# Fitting a nanobody to a type VI secretion protein

Picture a threonine just past the end of a helix, with a lysine on one side and two aspartates on the other. Amid all that charge, it offers a methyl group to lean on and a hydroxyl for hydrogen bonding. It belongs to our target, a type VI secretion system FHA domain-containing protein from Jannaschia.

Here is the target sequence, possibly one domain of the protein: MAAFCEGAGLEPSNYADTDAARLARMLGEAVRASVEEQMTHLRARAGFREQSRAHIDRTMLGLAGTNPLKTAHHPSKAIEAAFLRPVAGAATGAEALGGAARDLRLHHEALIAAIQPALGALIHDLAPEAIEAGTGKGLALGGGRRAKNWESFVERWDNKASRHDNGMLDAYFEELARFYGEAHKTDDVER

And here is our starting binder, a nanobody: QVQLVESGGGLVQAGGSLRLSCAASGSIFYVNRVGWYRQAPGKERELVAAINVLGRATYADSVKGRFTISRDNAKNTVYLQMNSLKPEDTAVYYCNFDLYKYRGDTYDKQDYWGKGTPVTVSS

This is the structural model for those sequences.
Amino acid sequence: MAAFCEGAGLEPSNYADTDAARLARMLGEAVRASVEEQMTHLRARAGFREQSRAHIDRTMLGLAGTNPLKTAHHPSKAIEAAFLRPVAGAATGAEALGGAARDLRLHHEALIAAIQPALGALIHDLAPEAIEAGTGKGLALGGGRRAKNWESFVERWDNKASRHDNGMLDAYFEELARFYGEAHKTDDVER
Amino acid sequence: QVQLVESGGGLVQAGGSLRLSCAASGSIFYVNRVGWYRQAPGKERELVAAINVLGRATYADSVKGRFTISRDNAKNTVYLQMNSLKPEDTAVYYCNFDLYKYRGDTYDKQDYWGKGTPVTVSS
């Protein structure tokens, strides 16, 4: 009881009547549930990171060998490696669970942060003002300008959509992956 | 064209405080990372603090607990609150922006530096 309270930052004397066997079972169940969910989320994240590989530091994509939640194929093996039979140099206990949770939080935050700049990057040159600014001074004012502006819009749209199998959706996903990489960087203080 | 303007430097007594500001202006699309560096006479430029788009800050060991970096994305401005200043903090302070700027109908990632603002801490 005292060791749990010390690890959890609690005062042991406040909990002297706690059933330790019941607590241990509850903790095992809680750890199992947390490990299962984090491992599932880490696998789901891998699909997005694979698509964005060109704009993300490869050490962040492929480096999984130091955390059991990333390397194990089953929750029981992850729990064993993290708490019961740790491997030298691998993360254990709070470092293993906390590191995986932090990685998932950072993934989520980076994804959300990428939404607005990705949309801006995709469509900034499609705005009426951008199209009109690109029209040369040699054109007559009036109807000839409107036709040229429409042709410019179509050209810019087609250039974006034709680069990808799913057209404009894939073009947006490319920008999303780019800004995800910028937001997710962990080494921006090494300059 | 992007321009960086630092302000807030000057002379202060040891134990005092200063707040540096650096505002970026021009054809800015998106600001990724912002940092403060300093260079004392005869020494190499060193990182003081940096803050990314998510608000995560990192500090040099020599300033931890005394300096706080923050950013205002709406104004493209970064701040450095410097408390409990020491004579060894005397240097020229430079802001650094890692950003995307507009270039015609596209954008480029560029790294910009301010001209520097002197800070002198007297004993």
């Amino acid at each position: 009881m005292a060791a749990f309270c010390e690890g959890a930052g609690l005062e042991p004397s406040n909990y002297a009547d706690t059933d330790a066997a019941r607590l241990a079972r509850m903790l095992g169940e809680a750890v199992r549930a947390s490990v299962e969910e984090q491992m599932t989320h880490l696998r789901a994240r891998a699909g997005f990171r694979e698509q964005s590989r060109a704009h993300i530091d490869r050490t962040m994509l492929g480096l999984a060998g130091t955390n059991p939640l990333k390397t194990a194929h089953h929750p029981s093996k992850a729990i064993e490696a993290a708490f019961l039979r740790p491997v030298a140099g691998a993360a254990t206990g709070a470092e293993a669970l906390g590191g995986a949770a932090r990685d998932l939080r950072l993934h989520h935050e980076a994804l959300i942060a990428a939404i607005q700049p990705a949309l801006g990057a995709l469509i900034h040159d499609l705005a009426p003002e951008a199209i009109e600014a690109g029209t040369g001074k040699g054109l007559a004012l009036g109807g000839g300008r409107r036709a040229k502006n429409w042709e410019s819009f179509v050209e810019r749209w087609d250039n974006k959509a034709s680069r990808h199998d799913n057209g404009m959706l894939d073009a947006y996903f490319e920008e999303l992956a780019r800004f995800y990489g910028e937001a997710h960087k962990t080494d921006d203080v090494e300059r | 064209q992007v321009q960086l303007v630092e302000s807030g430097g000057g002379l202060v007594q040891a134990g005092g405080s200063l707040r540096l500001s650096c505002a970026a202006s021009g054809s800015i699309f998106y600001v990724n990372r912002v940092g403060w560096y300093r260079q004392a006479p005869g020494k190499e430029r060193e990182l003081v603090a940096a803050i990314n788009v998510l608000g995560r800050a990192t500090y040099a060991d020599s300033v931890k607990g005394r300096f706080t970096i923050s950013r205002d994305n709406a104004k493209n401005t970064v701040y450095l609150q410097m408390n409990s200043l020491k004579p060894e903090d005397t240097a020229v302070y430079y802001c650094n922006f890692d950003l995307y700027k507009y270039r015609g109908d596209t954008y480029d990632k560029q790294d910009y530096w301010g001209k520097g603002t002197p800070v002198t801490v007297s004993s």

Our threonine is target T186. Numbering runs sequentially along each chain, without any antibody scheme. Every structure and binding change here is computed rather than measured. We compare each variant with the incumbent, the best design so far.

## 1. K109->R

After K109->R in CDR3, the predicted affinity is lower. Arginine keeps the positive charge but spreads it over a broader group. Neither the starting design nor this variant can be placed reliably on the target, so contacts cannot tell us why.

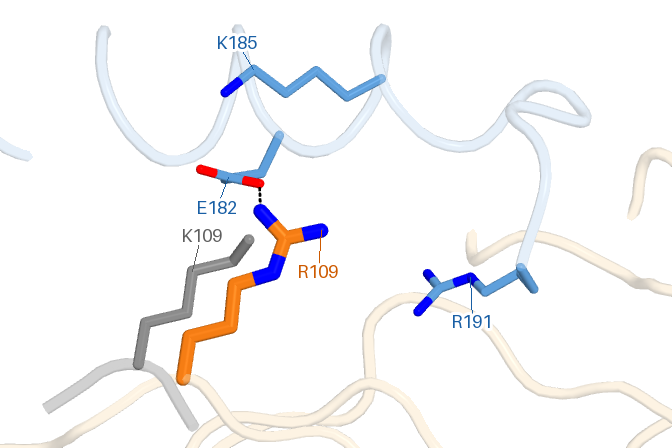
K109->R with target E182, K185 and R191; in close-ups, the old side chain is gray, the new one orange and target residues blue. Each close-up shows one of several predicted models, with close polar atoms joined by dashes; a bond that most other predictions lack is treated as absent in the text.

## 2. Y30->N/K101->E/R103->K/T106->S

If Y30->N/K101->E/R103->K/T106->S is introduced, binding is predicted to weaken. CDR1 loses an aromatic ring, while CDR3 takes a charge reversal and two conservative replacements. With the pose still uncertain, we cannot single out a cause.

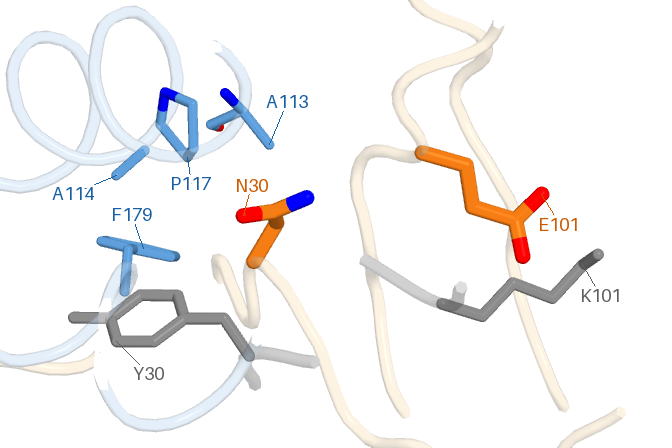
Y30->N/K101->E with target A113, A114, P117 and F179, the old binder laid onto the new pose.

## 3. Y30->F

Y30->F is expected to lower affinity. This CDR1 replacement keeps the ring and removes only the hydroxyl. That hydroxyl may matter, but we have no dependable pose in which to find its partner.

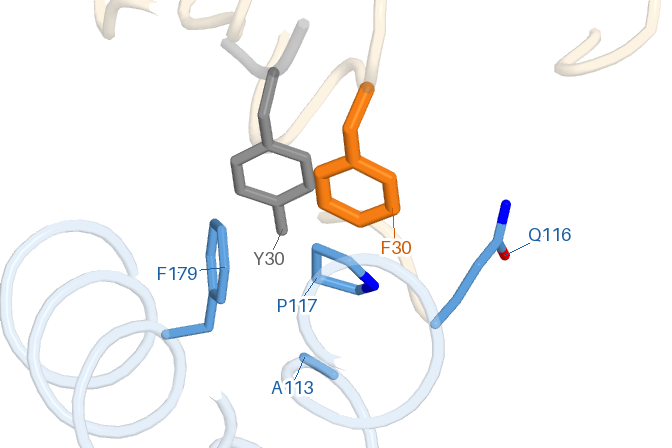
Y30->F with target A113, Q116, P117 and F179.

## 4. F29->I

Let's talk about F29->I. It hurts predicted binding. A flat ring in CDR1 becomes a smaller, branched side chain. Hydrophobicity alone may not suffice here, though the geometry remains unresolved.

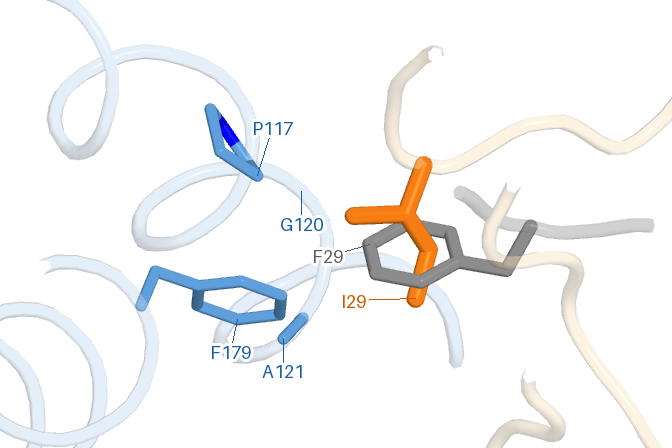
F29->I with target P117, G120, A121 and F179.

## 5. L54->I

Against the target, L54->I makes for a worse predicted binder. This CDR2 side chain keeps its size but branches closer to the backbone. Shape may count, although no trustworthy contacts confirm it.

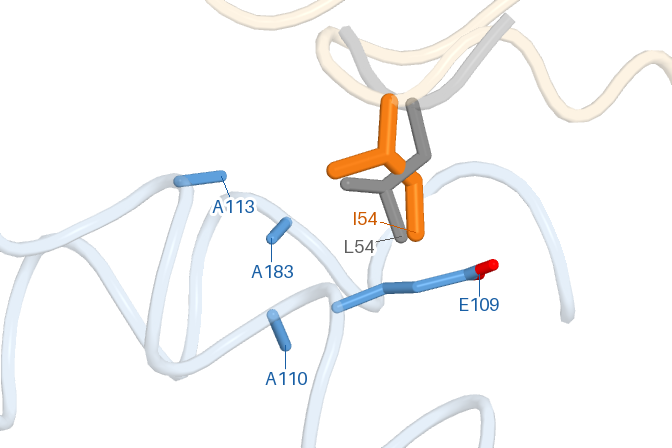
L54->I with target E109, A110, A113 and A183.

## 6. L54->F

After L54->F, the modelled affinity is lower, again without a settled pose. Two hydrophobic alternatives now trail leucine, which suggests a preference for its particular shape. The starting design remains the incumbent.

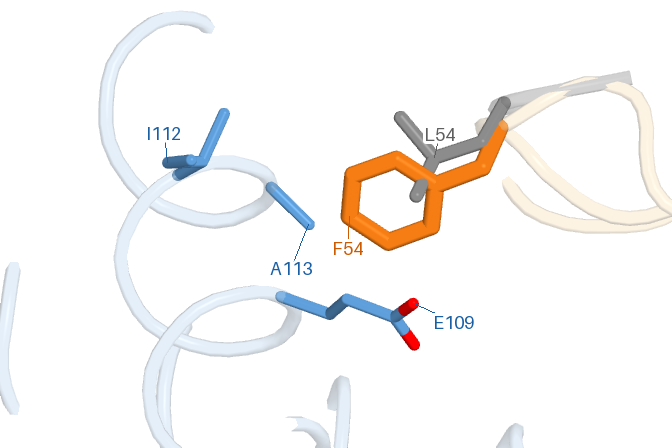
L54->F with target E109, I112 and A113, the old binder laid onto the new pose.

## 7. R56->Q

If R56->Q is introduced into CDR2, binding is predicted to improve. We now have a credible pose, with binder Q56 resting against target L106 and T186. A shorter, neutral side chain plausibly suits this leucine and threonine better than charged arginine does, though we lack earlier contacts to compare. This variant becomes the incumbent.

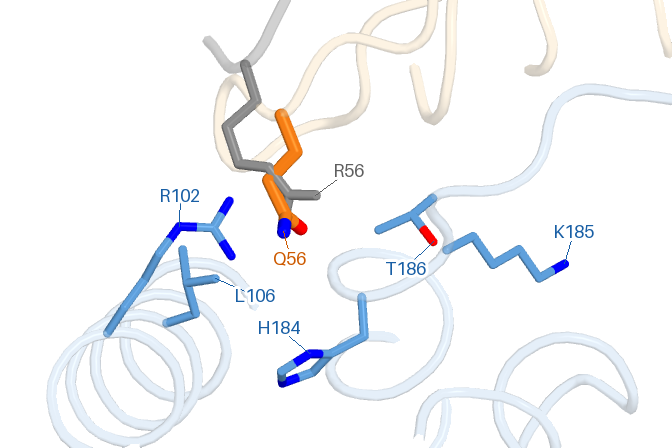
R56->Q with target R102, L106, H184, K185 and T186.

## 8. R33->L

R33->L is expected to leave affinity roughly intact. In CDR1, arginine lies against target D187 and D188, hydrogen bonding to the backbone of the first and forming a salt bridge with the second. Leucine trades all that for contact with target T186. Perhaps the new packing compensates, since salt bridges exposed to water often contribute little. We keep R33.

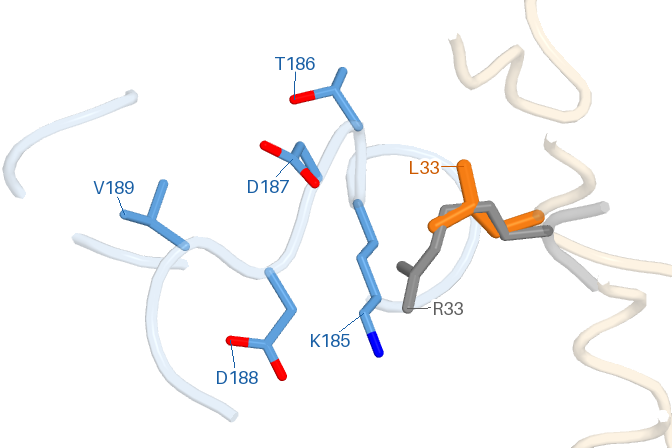
R33->L with target K185, T186, D187, D188 and V189.

## 9. Y107->L

Let's talk about Y107->L. It helps predicted binding. In CDR3, both side chains sit against target A121 and H124, so the contacts alone do not explain the gain. The smaller leucine may simply fit this helix face more comfortably. We carry L107 forward.

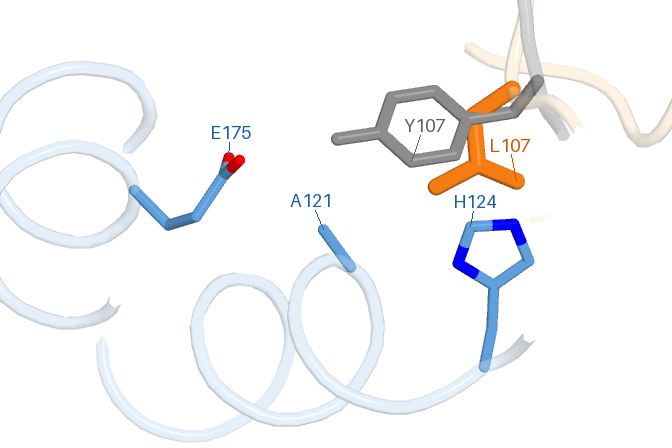
Y107->L with target A121, H124 and E175.

## 10. Y30->V/V53->I/L54->Y/D105->H

Together, Y30->V/V53->I/L54->Y/D105->H make for a far worse predicted binder, one that can no longer be placed reliably. In the incumbent, Y30 meets target P117 and F179, V53 meets target A183, and L54 nestles among target L106, E109, A110, A183 and H184. Binder D105 forms a salt bridge with target R156, and its backbone hydrogen bonds to target H124.

Tyrosine might crowd the space that leucine fills, but all three CDRs change at once, so the blame stays unassigned. The incumbent stands.

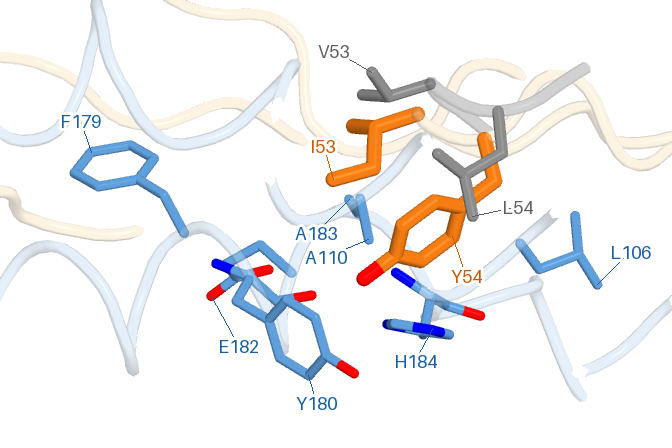
L54->Y/V53->I with target L106, A110, F179, Y180, E182, A183 and H184, the variant laid onto the earlier design's pose.

## 11. A50->I

After A50->I in CDR2, the computed affinity is higher. Alanine makes no consistent contact, whereas isoleucine reaches target T186, plausibly filling a gap beside it.

Elsewhere, binder N32 gains a hydrogen bond to target E182, while binder R33 and Y37 pick up target K185 and V189, respectively. Binder D98 no longer sits near the like charge of target E182. In exchange, binder F29 loses target F179 and binder V53 loses target A183. The benefit may come partly from this wider resettling. I50 joins the incumbent.

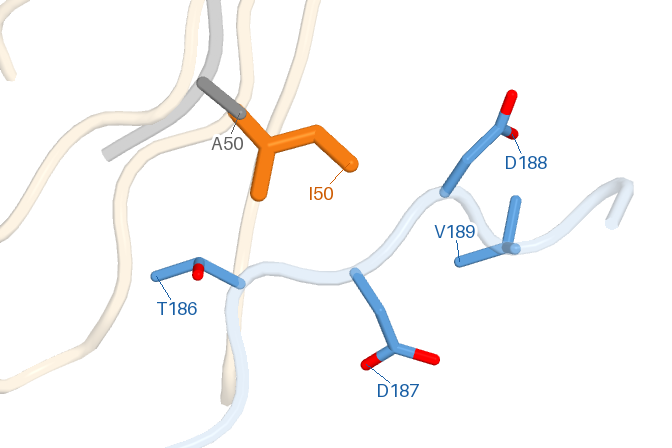
A50->I with target T186, D187, D188 and V189.

## 12. I50->A/L54->A/Q56->R/T106->S

If I50->A/L54->A/Q56->R/T106->S is introduced, binding is predicted to weaken sharply, and the pose becomes uncertain. Two earlier gains are undone: I50 against target T186, and Q56 against target L106. Alanine also removes most of L54, which lay between target helices, while binder T106 only grazed target H124. Lost CDR2 packing is a reasonable suspect, but no replacement is isolated. We keep none of them.

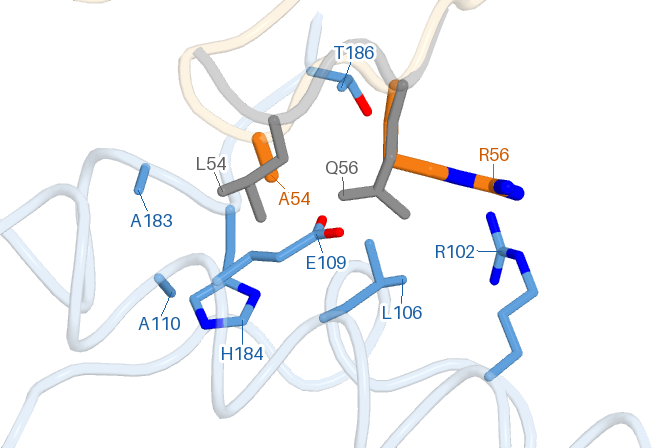
L54->A/Q56->R with target R102, L106, E109, A110, A183, H184 and T186, the variant laid onto the earlier design's pose.

## 13. T58->N/N96->F/D105->Q/T106->S

T58->N/N96->F/D105->Q/T106->S is expected to raise affinity. In CDR2, T58 hydrogen bonds to target T186; N58 bonds to that residue's backbone and also lies against it. In CDR3, F96 turns a glancing touch on target V189 into hydrophobic packing.

Binder Q105 exchanges the salt bridge with target R156 for a hydrogen bond. Being longer, it also reaches target G134 and bonds to the backbone of target A130, while its own backbone bonds to target H124. Binder S106, like the threonine before it, only brushes that histidine.

Elsewhere, binder R33 gains a hydrogen bond to the backbone of target D187, and binder N52 and V53 meet target A183. We cannot divide the credit, and all four replacements enter the incumbent.

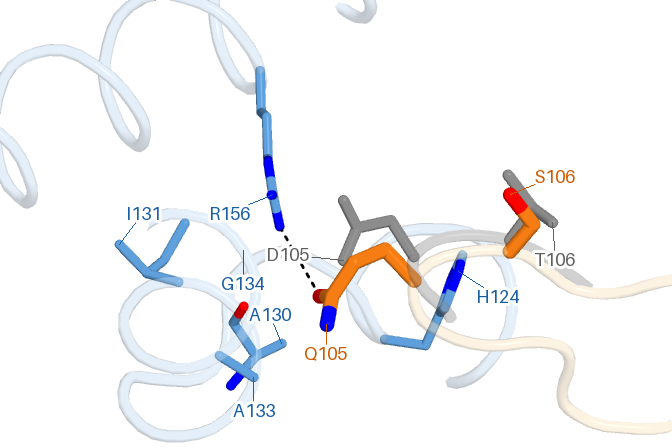
D105->Q/T106->S with target H124, A130, I131, A133, G134 and R156.

## 14. R33->E

Let's talk about R33->E. It hurts predicted binding badly. Arginine here forms a salt bridge with target D187. Glutamate touches target K185 and T186 and hydrogen bonds to the loop's backbone, but puts a negative charge beside that aspartate.

Like charges also meet between binder D98 and target E182, and between binder K109 and target K185. Binder N32 and Y37 lose hydrogen bonds. Since neutral leucine was tolerated in an earlier incumbent, repulsion is a likelier explanation than the missing salt bridge. R33 stays.

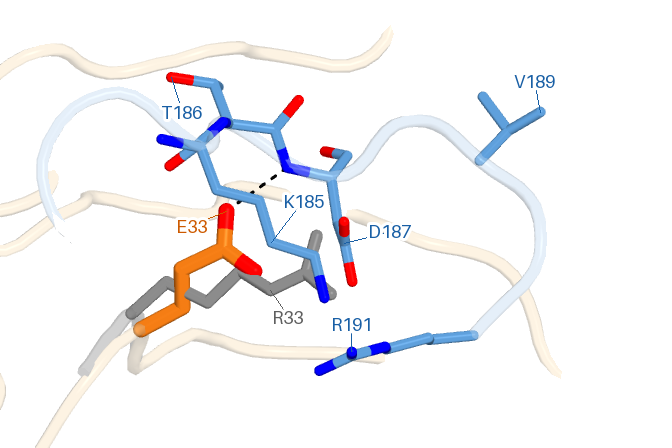
R33->E with target K185, T186, D187, V189 and R191.

## 15. Y100->I

Against the target, Y100->I makes for an essentially unchanged binder in the prediction. This CDR3 tyrosine lies along target R178, F179 and E182, hydrogen bonding to both charged residues. Isoleucine retains only target F179. Binder N32 also loses its bond to target E182, which binder D98 now approaches.

The contacts do not explain so little change, unless the hydrophobic contact supplies most of this position's value. We keep Y100.

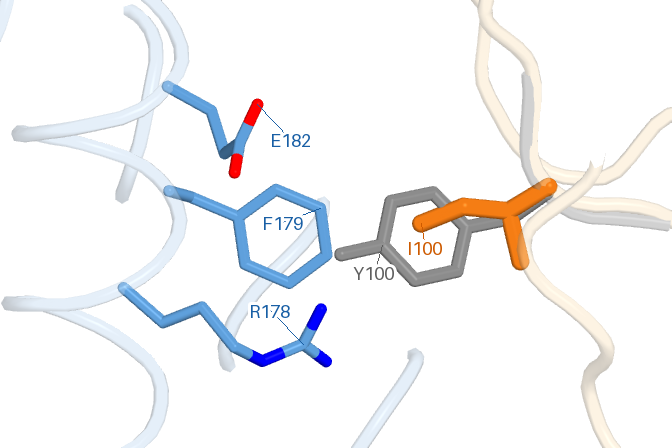
Y100->I with target R178, F179 and E182.

## 16. N52->R

After N52->R, the predicted affinity is far lower, and no reliable pose remains. In CDR2, asparagine hydrogen bonds to the backbone of target A183 and H184 and tucks against target A183 and T186. Long, charged arginine probably cannot reproduce that close fit at the helix end. N52 stays.

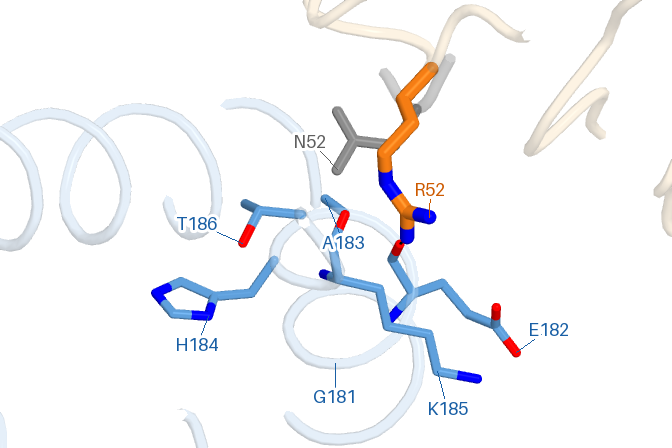
N52->R with target G181, E182, A183, H184, K185 and T186.

## What this target wants

The best design overall carries A50->I/R56->Q/T58->N/N96->F/D105->Q/T106->S/Y107->L. Its predicted binding is far better than the starting design's, although confidence in its interface is only moderate.

Here is its sequence: QVQLVESGGGLVQAGGSLRLSCAASGSIFYVNRVGWYRQAPGKERELVAIINVLGQANYADSVKGRFTISRDNAKNTVYLQMNSLKPEDTAVYYCFFDLYKYRGQSLDKQDYWGKGTPVTVSS

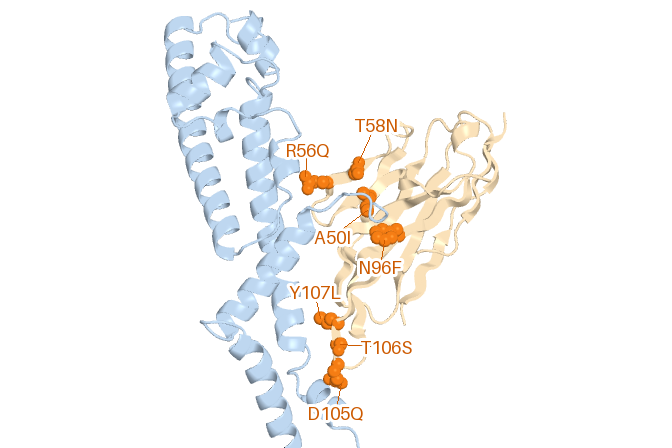
The whole final complex, with the target pale blue, the binder pale orange and side chains that differ from the start as orange spheres.

The predictions favor a CDR2 fitted closely around target T186 and the neighboring helices. That means hydrophobic I50, compact N52 bonding to backbone, leucine at 54 and neutral glutamine at 56. In CDR1, they favor keeping aromatic F29 and Y30 near target P117.

In CDR3, they favor L107 against target A121 and H124, and accept tyrosine or isoleucine at 100 against target F179. Aromatic F96, polar Q105 and S106, along with CDR2's N58, are supported only as a group. Binder framework residues Y37, R45, L47 and W113 meet the target's acidic tail, but their importance is untested.

Finally, the predictions argue against arginine at binder positions 52 and 56, against reshaping L54, and against a negative charge at 33, where arginine or neutral leucine better suits the target's acidic loop.